# Edits to a minibinder against endolysin

The target is endolysin.

Target sequence: MAVVSEKTAGGRNVLAFLDMLAWSEGTSTIRGSDNGYNVVVGGGLFNGYADHPRLKVYLPRYKVYSTAAGRYQLLSRYWDAYRESLALKGGFTPANQDLVALQQIKERRALADIQAGRLADAVQKCSNIWASLPGAGYGQREHSLDDLAAHYLAAGGVLS

Starting binder: MKVILKAEYKNGTVLLKEIKFPTHFAELKFIELASKYSSEPFKVYVTIVDDDGNIISEELYFEN

In silico complex, binder last:
């Protein structure tokens, strides 16, 4: 479950959407993790939230290194950018991870869709941020909208 | 913020792309585009620029 308050997120639907994203990215499902917040790409765990772990993990399929980490799999270079633009205090804490994800949702103009229960529209708008969403088109496994909706509902989201 | 992808070829040719929404997979698609554009060896750089035009980071992401 996301750690930011319902008020900070902008409602119960937004919290449920964050929980759906964590499931979709495969982080909240990792046994022994801190609800996905301490997950490194590839499924390993990191210790402590003082900073982004910045661990480079080689992805042989793509022949590049990735630093994706945390509940929503944020790259270290984008953590640096959002930390600056949002003037975030403290480290790569669970709360700050949620705030960055919320900012990404707002930038995609999906926040109002989520609040209104228009899940399909929100997922489509966010699909270029999180590759596991349907319509991303990056060649990675994509979850169906029905599976995403099931997890969103289970997390307390409401559909319109 | 703004994300600028640059493919720099051995012969000095440069291919540029701006991404409005940062995603790792858009960067991977750019590498694919650059490899199809020319058979010359190339490097891909990722530059992040804030809203004031300041460079936040600049990284060599790929080379062949």
């Amino acid at each position: 479950m996301a750690v930011v308050s319902e008020k900070t997120a902008g409602g119960r639907n937004v919290l449920a959407f964050l929980d759906m994203l964590a499931w979709s990215e495969g982080t909240s499902t990792i046994r022994g993790s801190d609800n996905g917040y301490n997950v490194v790409v590839g499924g390993g765990l990191f210790n402590g939230y003082a900073d982004h772990p910045r661990l480079k993990v080689y992805l042989p399929r793509y022949k590049v290194y990735s630093t994706a980490a945390g509940r929503y799999q944020l790259l270290s270079r984008y953590w640096d950018a959002y930390r600056e633009s949002l003037a975030l205090k403290g480290g790569f804490t669970p709360a700050n991870q949620d705030l960055v994800a919320l900012q990404q949702i707002k930038e995609r103009r999906a926040l109002a869709d989520i609040q209104a229960g228009r899940l399909a529209d929100a997922v489509q708008k966010c699909s270029n941020i999180w590759a596991s969403l349907p319509g991303a088109g990056y060649g990675q496994r994509e979850h169906s909208l029905d599976d995403l909706a099931a997890h969103y509902l289970a997390a307390g989201g409401v559909l319109s | 913020m703004k994300v600028i992808l640059k493919a720099e070829y051995k012969n000095g040719t440069v291919l540029l792309k701006e991404i409005k929404f940062p995603t790792h997979f858009a960067e991977l698609k750019f590498i694919e585009l650059a490899s199809k554009y020319s058979s010359e060896p190339f490097k891909v750089y990722v530059t992040i620029v804030d809203d004031d035009g300041n460079i936040i980071s600049e990284e060599l992401y790929f080379e062949n």

All structures and outcomes here are computational predictions, untested by experiment.

## F21W and L28E

Changing F to W at position 21 and L to E at position 28 is predicted to hurt badly. The original loop residue F21 rests against target E107 and R108, and helix residue L28 against target Y62 and V64. The mutant has no reliable placement, and the added bulk and added charge cannot be judged separately.

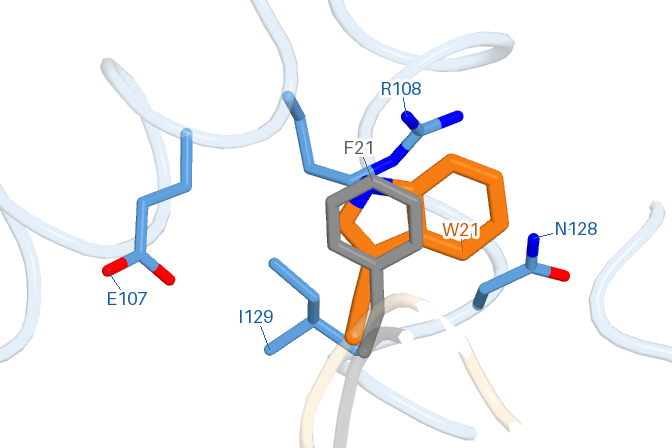
F21W near target E107 and R108, with the old side chain gray, the new one orange and target residues blue. Here and below, any dashes link polar atoms that lie close in one sampled model; the text counts only contacts that most of the models share.

## T23S and F25V

With T to S at position 23 and F to V at position 25, the modelled interface is plausibly more stable. S23 keeps the loop's hydrogen bond to the target's N128 backbone. In the helix, V25 retains target A131 and Y138 and trades Q140 for N128. Smaller side chains may seat more easily here, though neither edit is isolated. This mutant becomes the incumbent, the best design so far.

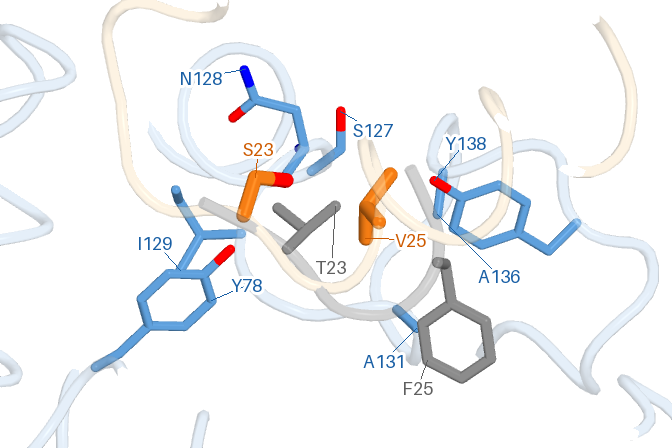
T23S and F25V with target N128, A131 and Y138.

## P22V and Y61D

The predicted outcome of P to V at position 22 with Y to D at position 61 is a large loss of engagement. V22 keeps proline's contacts with target Y78 and Y82, and D61 replaces a glancing strand contact with a salt bridge to target R77. However, binder M1, F21 and F62 each lose a contact, and either edit could be responsible.

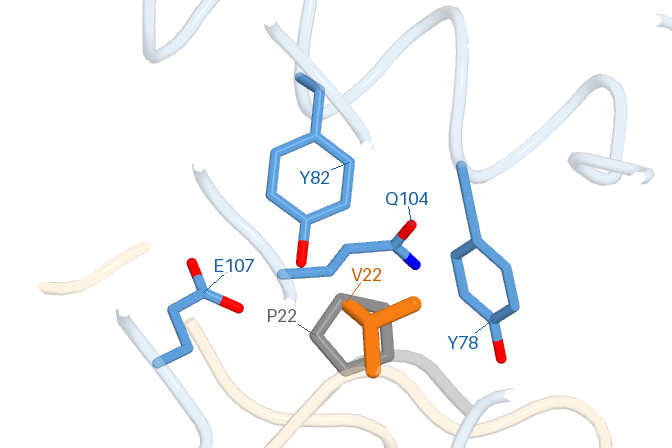
P22V with target Y78 and Y82.

## F62L

Changing F to L at position 62 seems to hurt predicted binding. In the binder's last strand, F62 spans target K63 and V64, whereas leucine reaches only V64. The ring's broader surface probably matters.

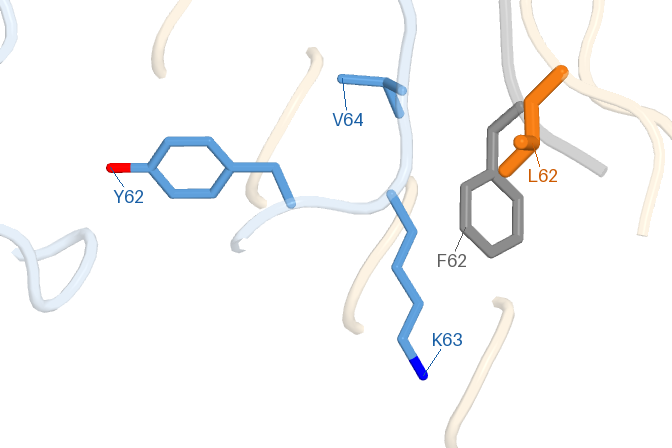
F62L with target K63 and V64.

## F21E

After F to E at position 21, the modelled interface is plausibly as stable as before. Glutamate exchanges packing against target E107 and R108 for a salt bridge to R108. Nearby, binder H24 gains backbone hydrogen bonds while S23 loses its own, so the changes may cancel. The incumbent stays.

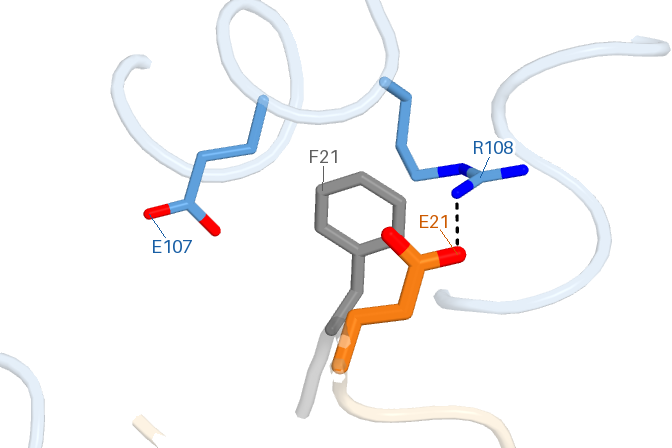
F21E with target E107 and R108.

## V46E

For V to E at position 46, the prediction is a large loss of engagement. This strand position keeps its contact with target R77 and adds a salt bridge to it and a hydrogen bond to target Y78, while binder E59 loses its packing against R77. The contacts explain the result poorly, although a third acid beside binder E27 and E59 may crowd the arginine.

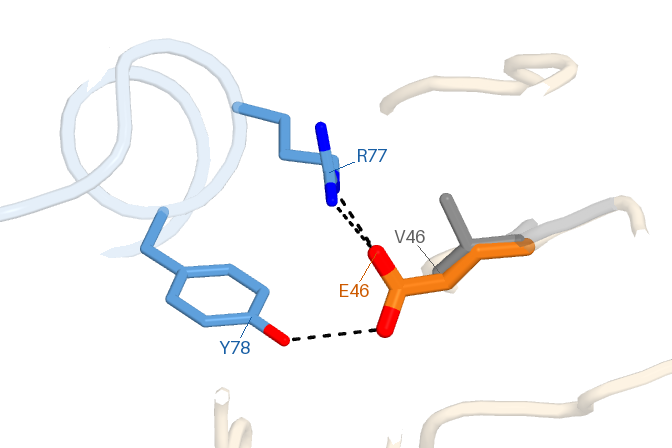
V46E with target R77 and Y78.

## E27M

The change of E to M at position 27 appears to hurt predicted binding severely. From the helix, E27 forms a salt bridge with target R77 and a hydrogen bond with target Y78. Methionine cannot replace that chemistry, which probably explains why no dependable complex emerges.

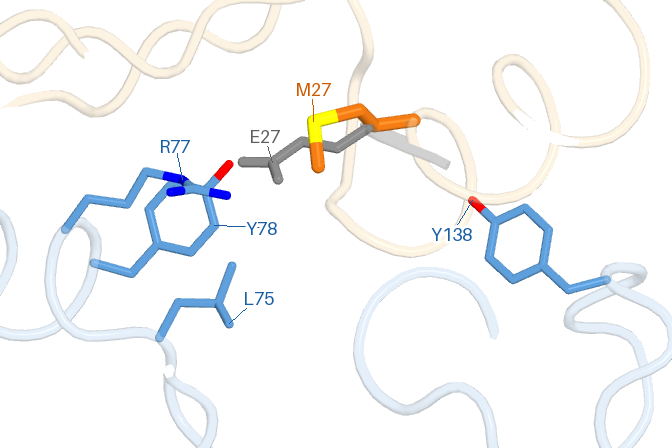
E27M laid onto the earlier design's pose, with target R77 and Y78.

## S23Q and E27L

With S to Q at position 23 and E to L at position 27, the computed interface is plausibly far less stable. The mutant's position on the target is uncertain. Removing the carboxylate that holds target R77 and Y78 could suffice, as with methionine, so the effect of glutamine near target N128 is unknown.

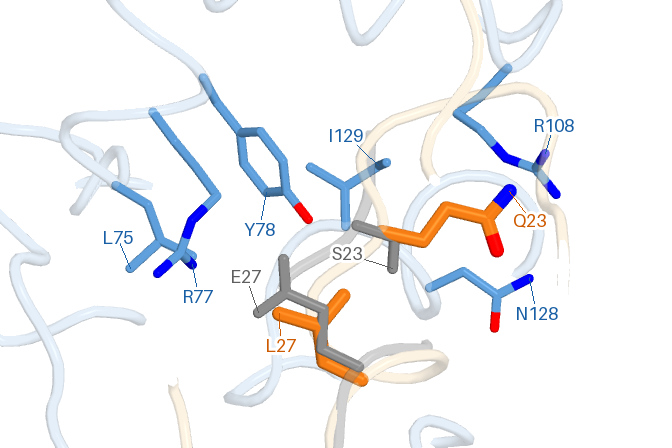
S23Q and E27L with target R77, Y78 and N128.

## H24E

The expected outcome of H to E at position 24 is improved engagement. At the start of the helix, glutamate keeps histidine's contact with target L75 and adds a hydrogen bond to target S66, whose hydroxyl suits a carboxylate. The backbone of binder L28 also gains a hydrogen bond to target Y138. This mutant becomes the incumbent.

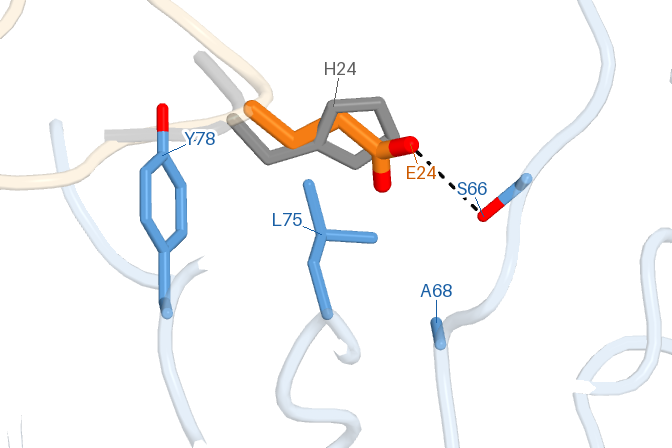
H24E with target S66 and L75.

## F21K

Changing F to K at position 21 is predicted to hurt greatly. Lysine only grazes target E107 and R108, where phenylalanine lies against both. Its positive charge is probably unwelcome near R108, which tolerates glutamate.

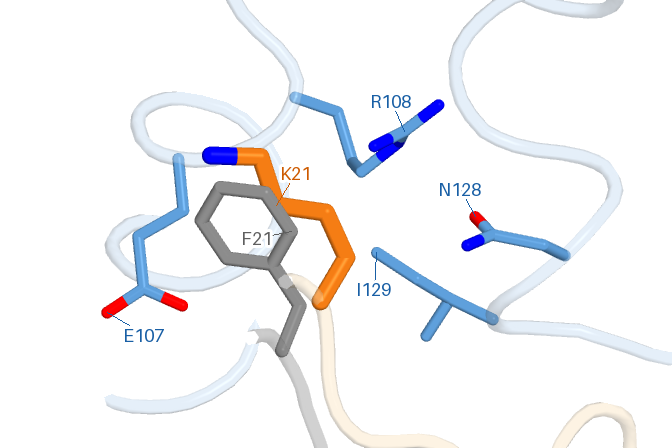
F21K with target E107 and R108.

## E24A

After E to A at position 24, the modelled interface is plausibly less stable. Alanine still touches target L75 but loses the hydrogen bond to target S66, supporting that bond as the source of glutamate's advantage.

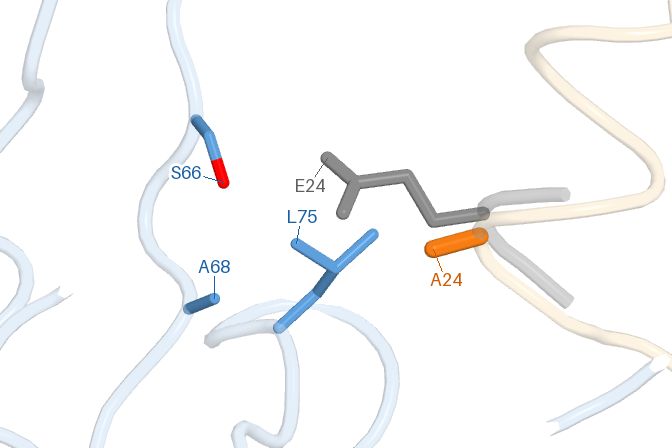
E24A with target S66 and L75.

## I48Y

The computed result of I to Y at position 48 is a large loss of engagement. Strand residue I48 fits against target R77 and Y78, whereas the mutant finds no convincing binding geometry. Tyrosine may be too large for this space.

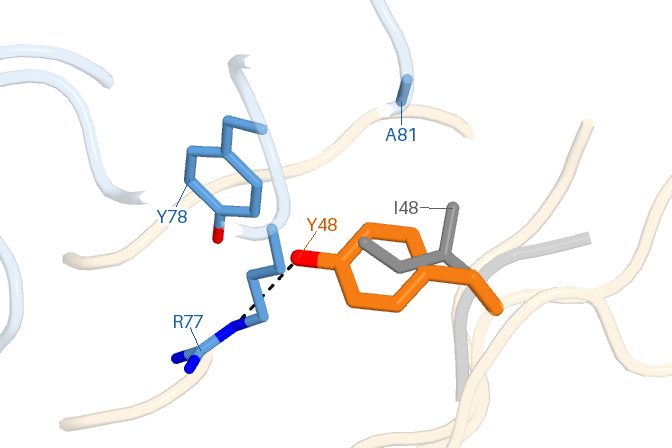
I48Y with target R77 and Y78.

## F21T

The change of F to T at position 21 seems to help predicted binding. Threonine gives up target E107, hydrogen-bonds to R108 and nestles against N128 and I129. Binder K29 also gains a hydrogen bond to target N128. A compact polar residue may fit this loop better than a ring or a long charged chain. This mutant becomes the incumbent.

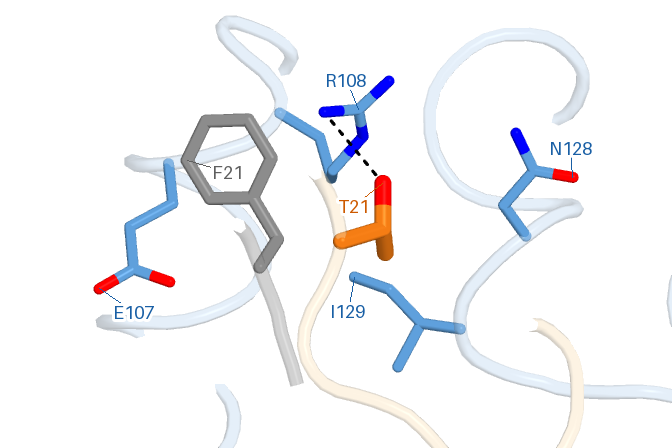
F21T with target R108, N128 and I129.

## K20D and I31L

With K to D at position 20 and I to L at position 31, the predicted interface is plausibly as stable as before. Neither residue at loop position 20 holds a steady contact, and helix position 31 merely brushes target V64, now along with Y62. Some packing lapses elsewhere without evident cost, and the incumbent stays.

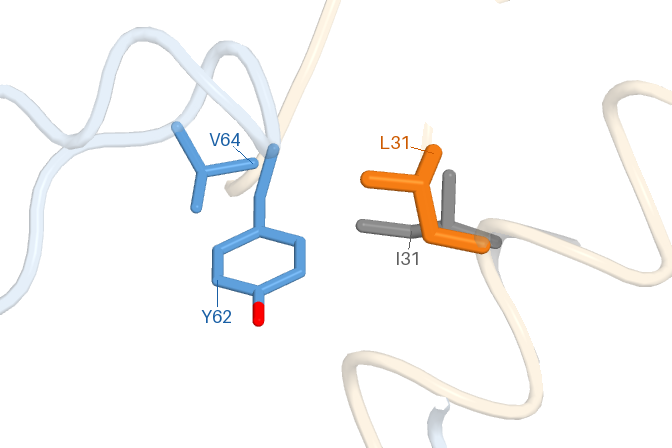
I31L with target Y62 and V64.

## K20D and F62Y

Pairing K to D at position 20 with F to Y at position 62 gives a large predicted loss of engagement. D20 now skims target R108, and the binder's tyrosine keeps phenylalanine's contacts with target K63 and V64. Binder T21 and K29 both lose target N128. The earlier tolerance of D20 casts suspicion on the added hydroxyl, but the local contacts offer no explanation.

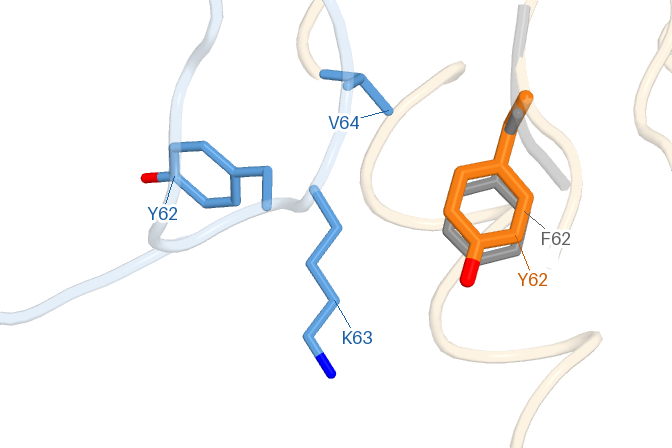
F62Y with target K63 and V64.

## S35R and Y61I

Changing S to R at position 35 and Y to I at position 61 is expected to hurt. Helix position 35, previously without a steady contact, hydrogen-bonds to the target's Y62 backbone but brings positive charge beside target K63. I61 loses target V64 and scarcely reaches R77, and binder T21 loses its hydrogen bond to target R108. Repulsion and lost packing may both contribute.

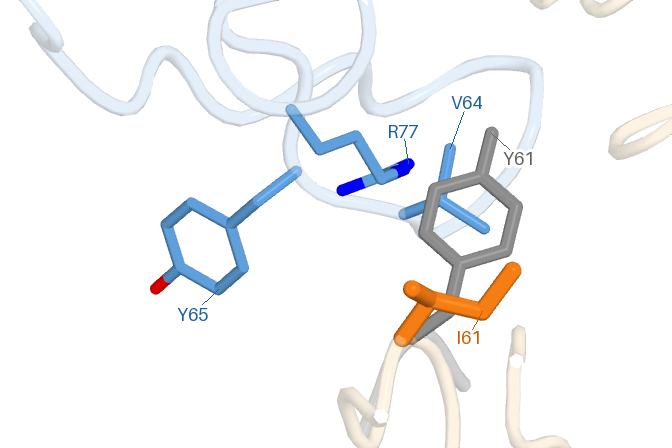
Y61I with target V64 and R77.

## The resulting design

The best design carries F21T, T23S, H24E and F25V. It is predicted to bind far better than the starting binder, with a confidently modelled interface.

Final binder: MKVILKAEYKNGTVLLKEIKTPSEVAELKFIELASKYSSEPFKVYVTIVDDDGNIISEELYFEN

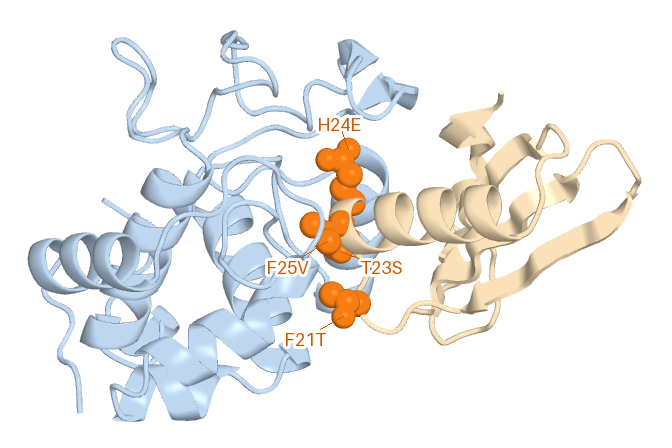
The final complex, with the target pale blue, the binder pale orange and side chains that differ from the start as orange spheres.

## What the target favors

Around target R77 and Y78, the predictions favor a carboxylate at binder position 27 and modest aliphatic side chains at 46 and 48, with binder E59 supplying a second salt bridge. They also favor glutamate at 24 for target S66, threonine at 21 for target R108, and the small S23 and V25 pair beside target N128. Near target V64, phenylalanine is preferred at binder position 62. Binder P22, L28 and Y61 are worth keeping, although they are changed only in paired edits.

The predictions disfavor lysine at 21, nonpolar residues at 27, a bulky ring at 48 and further acids around target R77. A new salt bridge alone is no assurance of stronger predicted binding.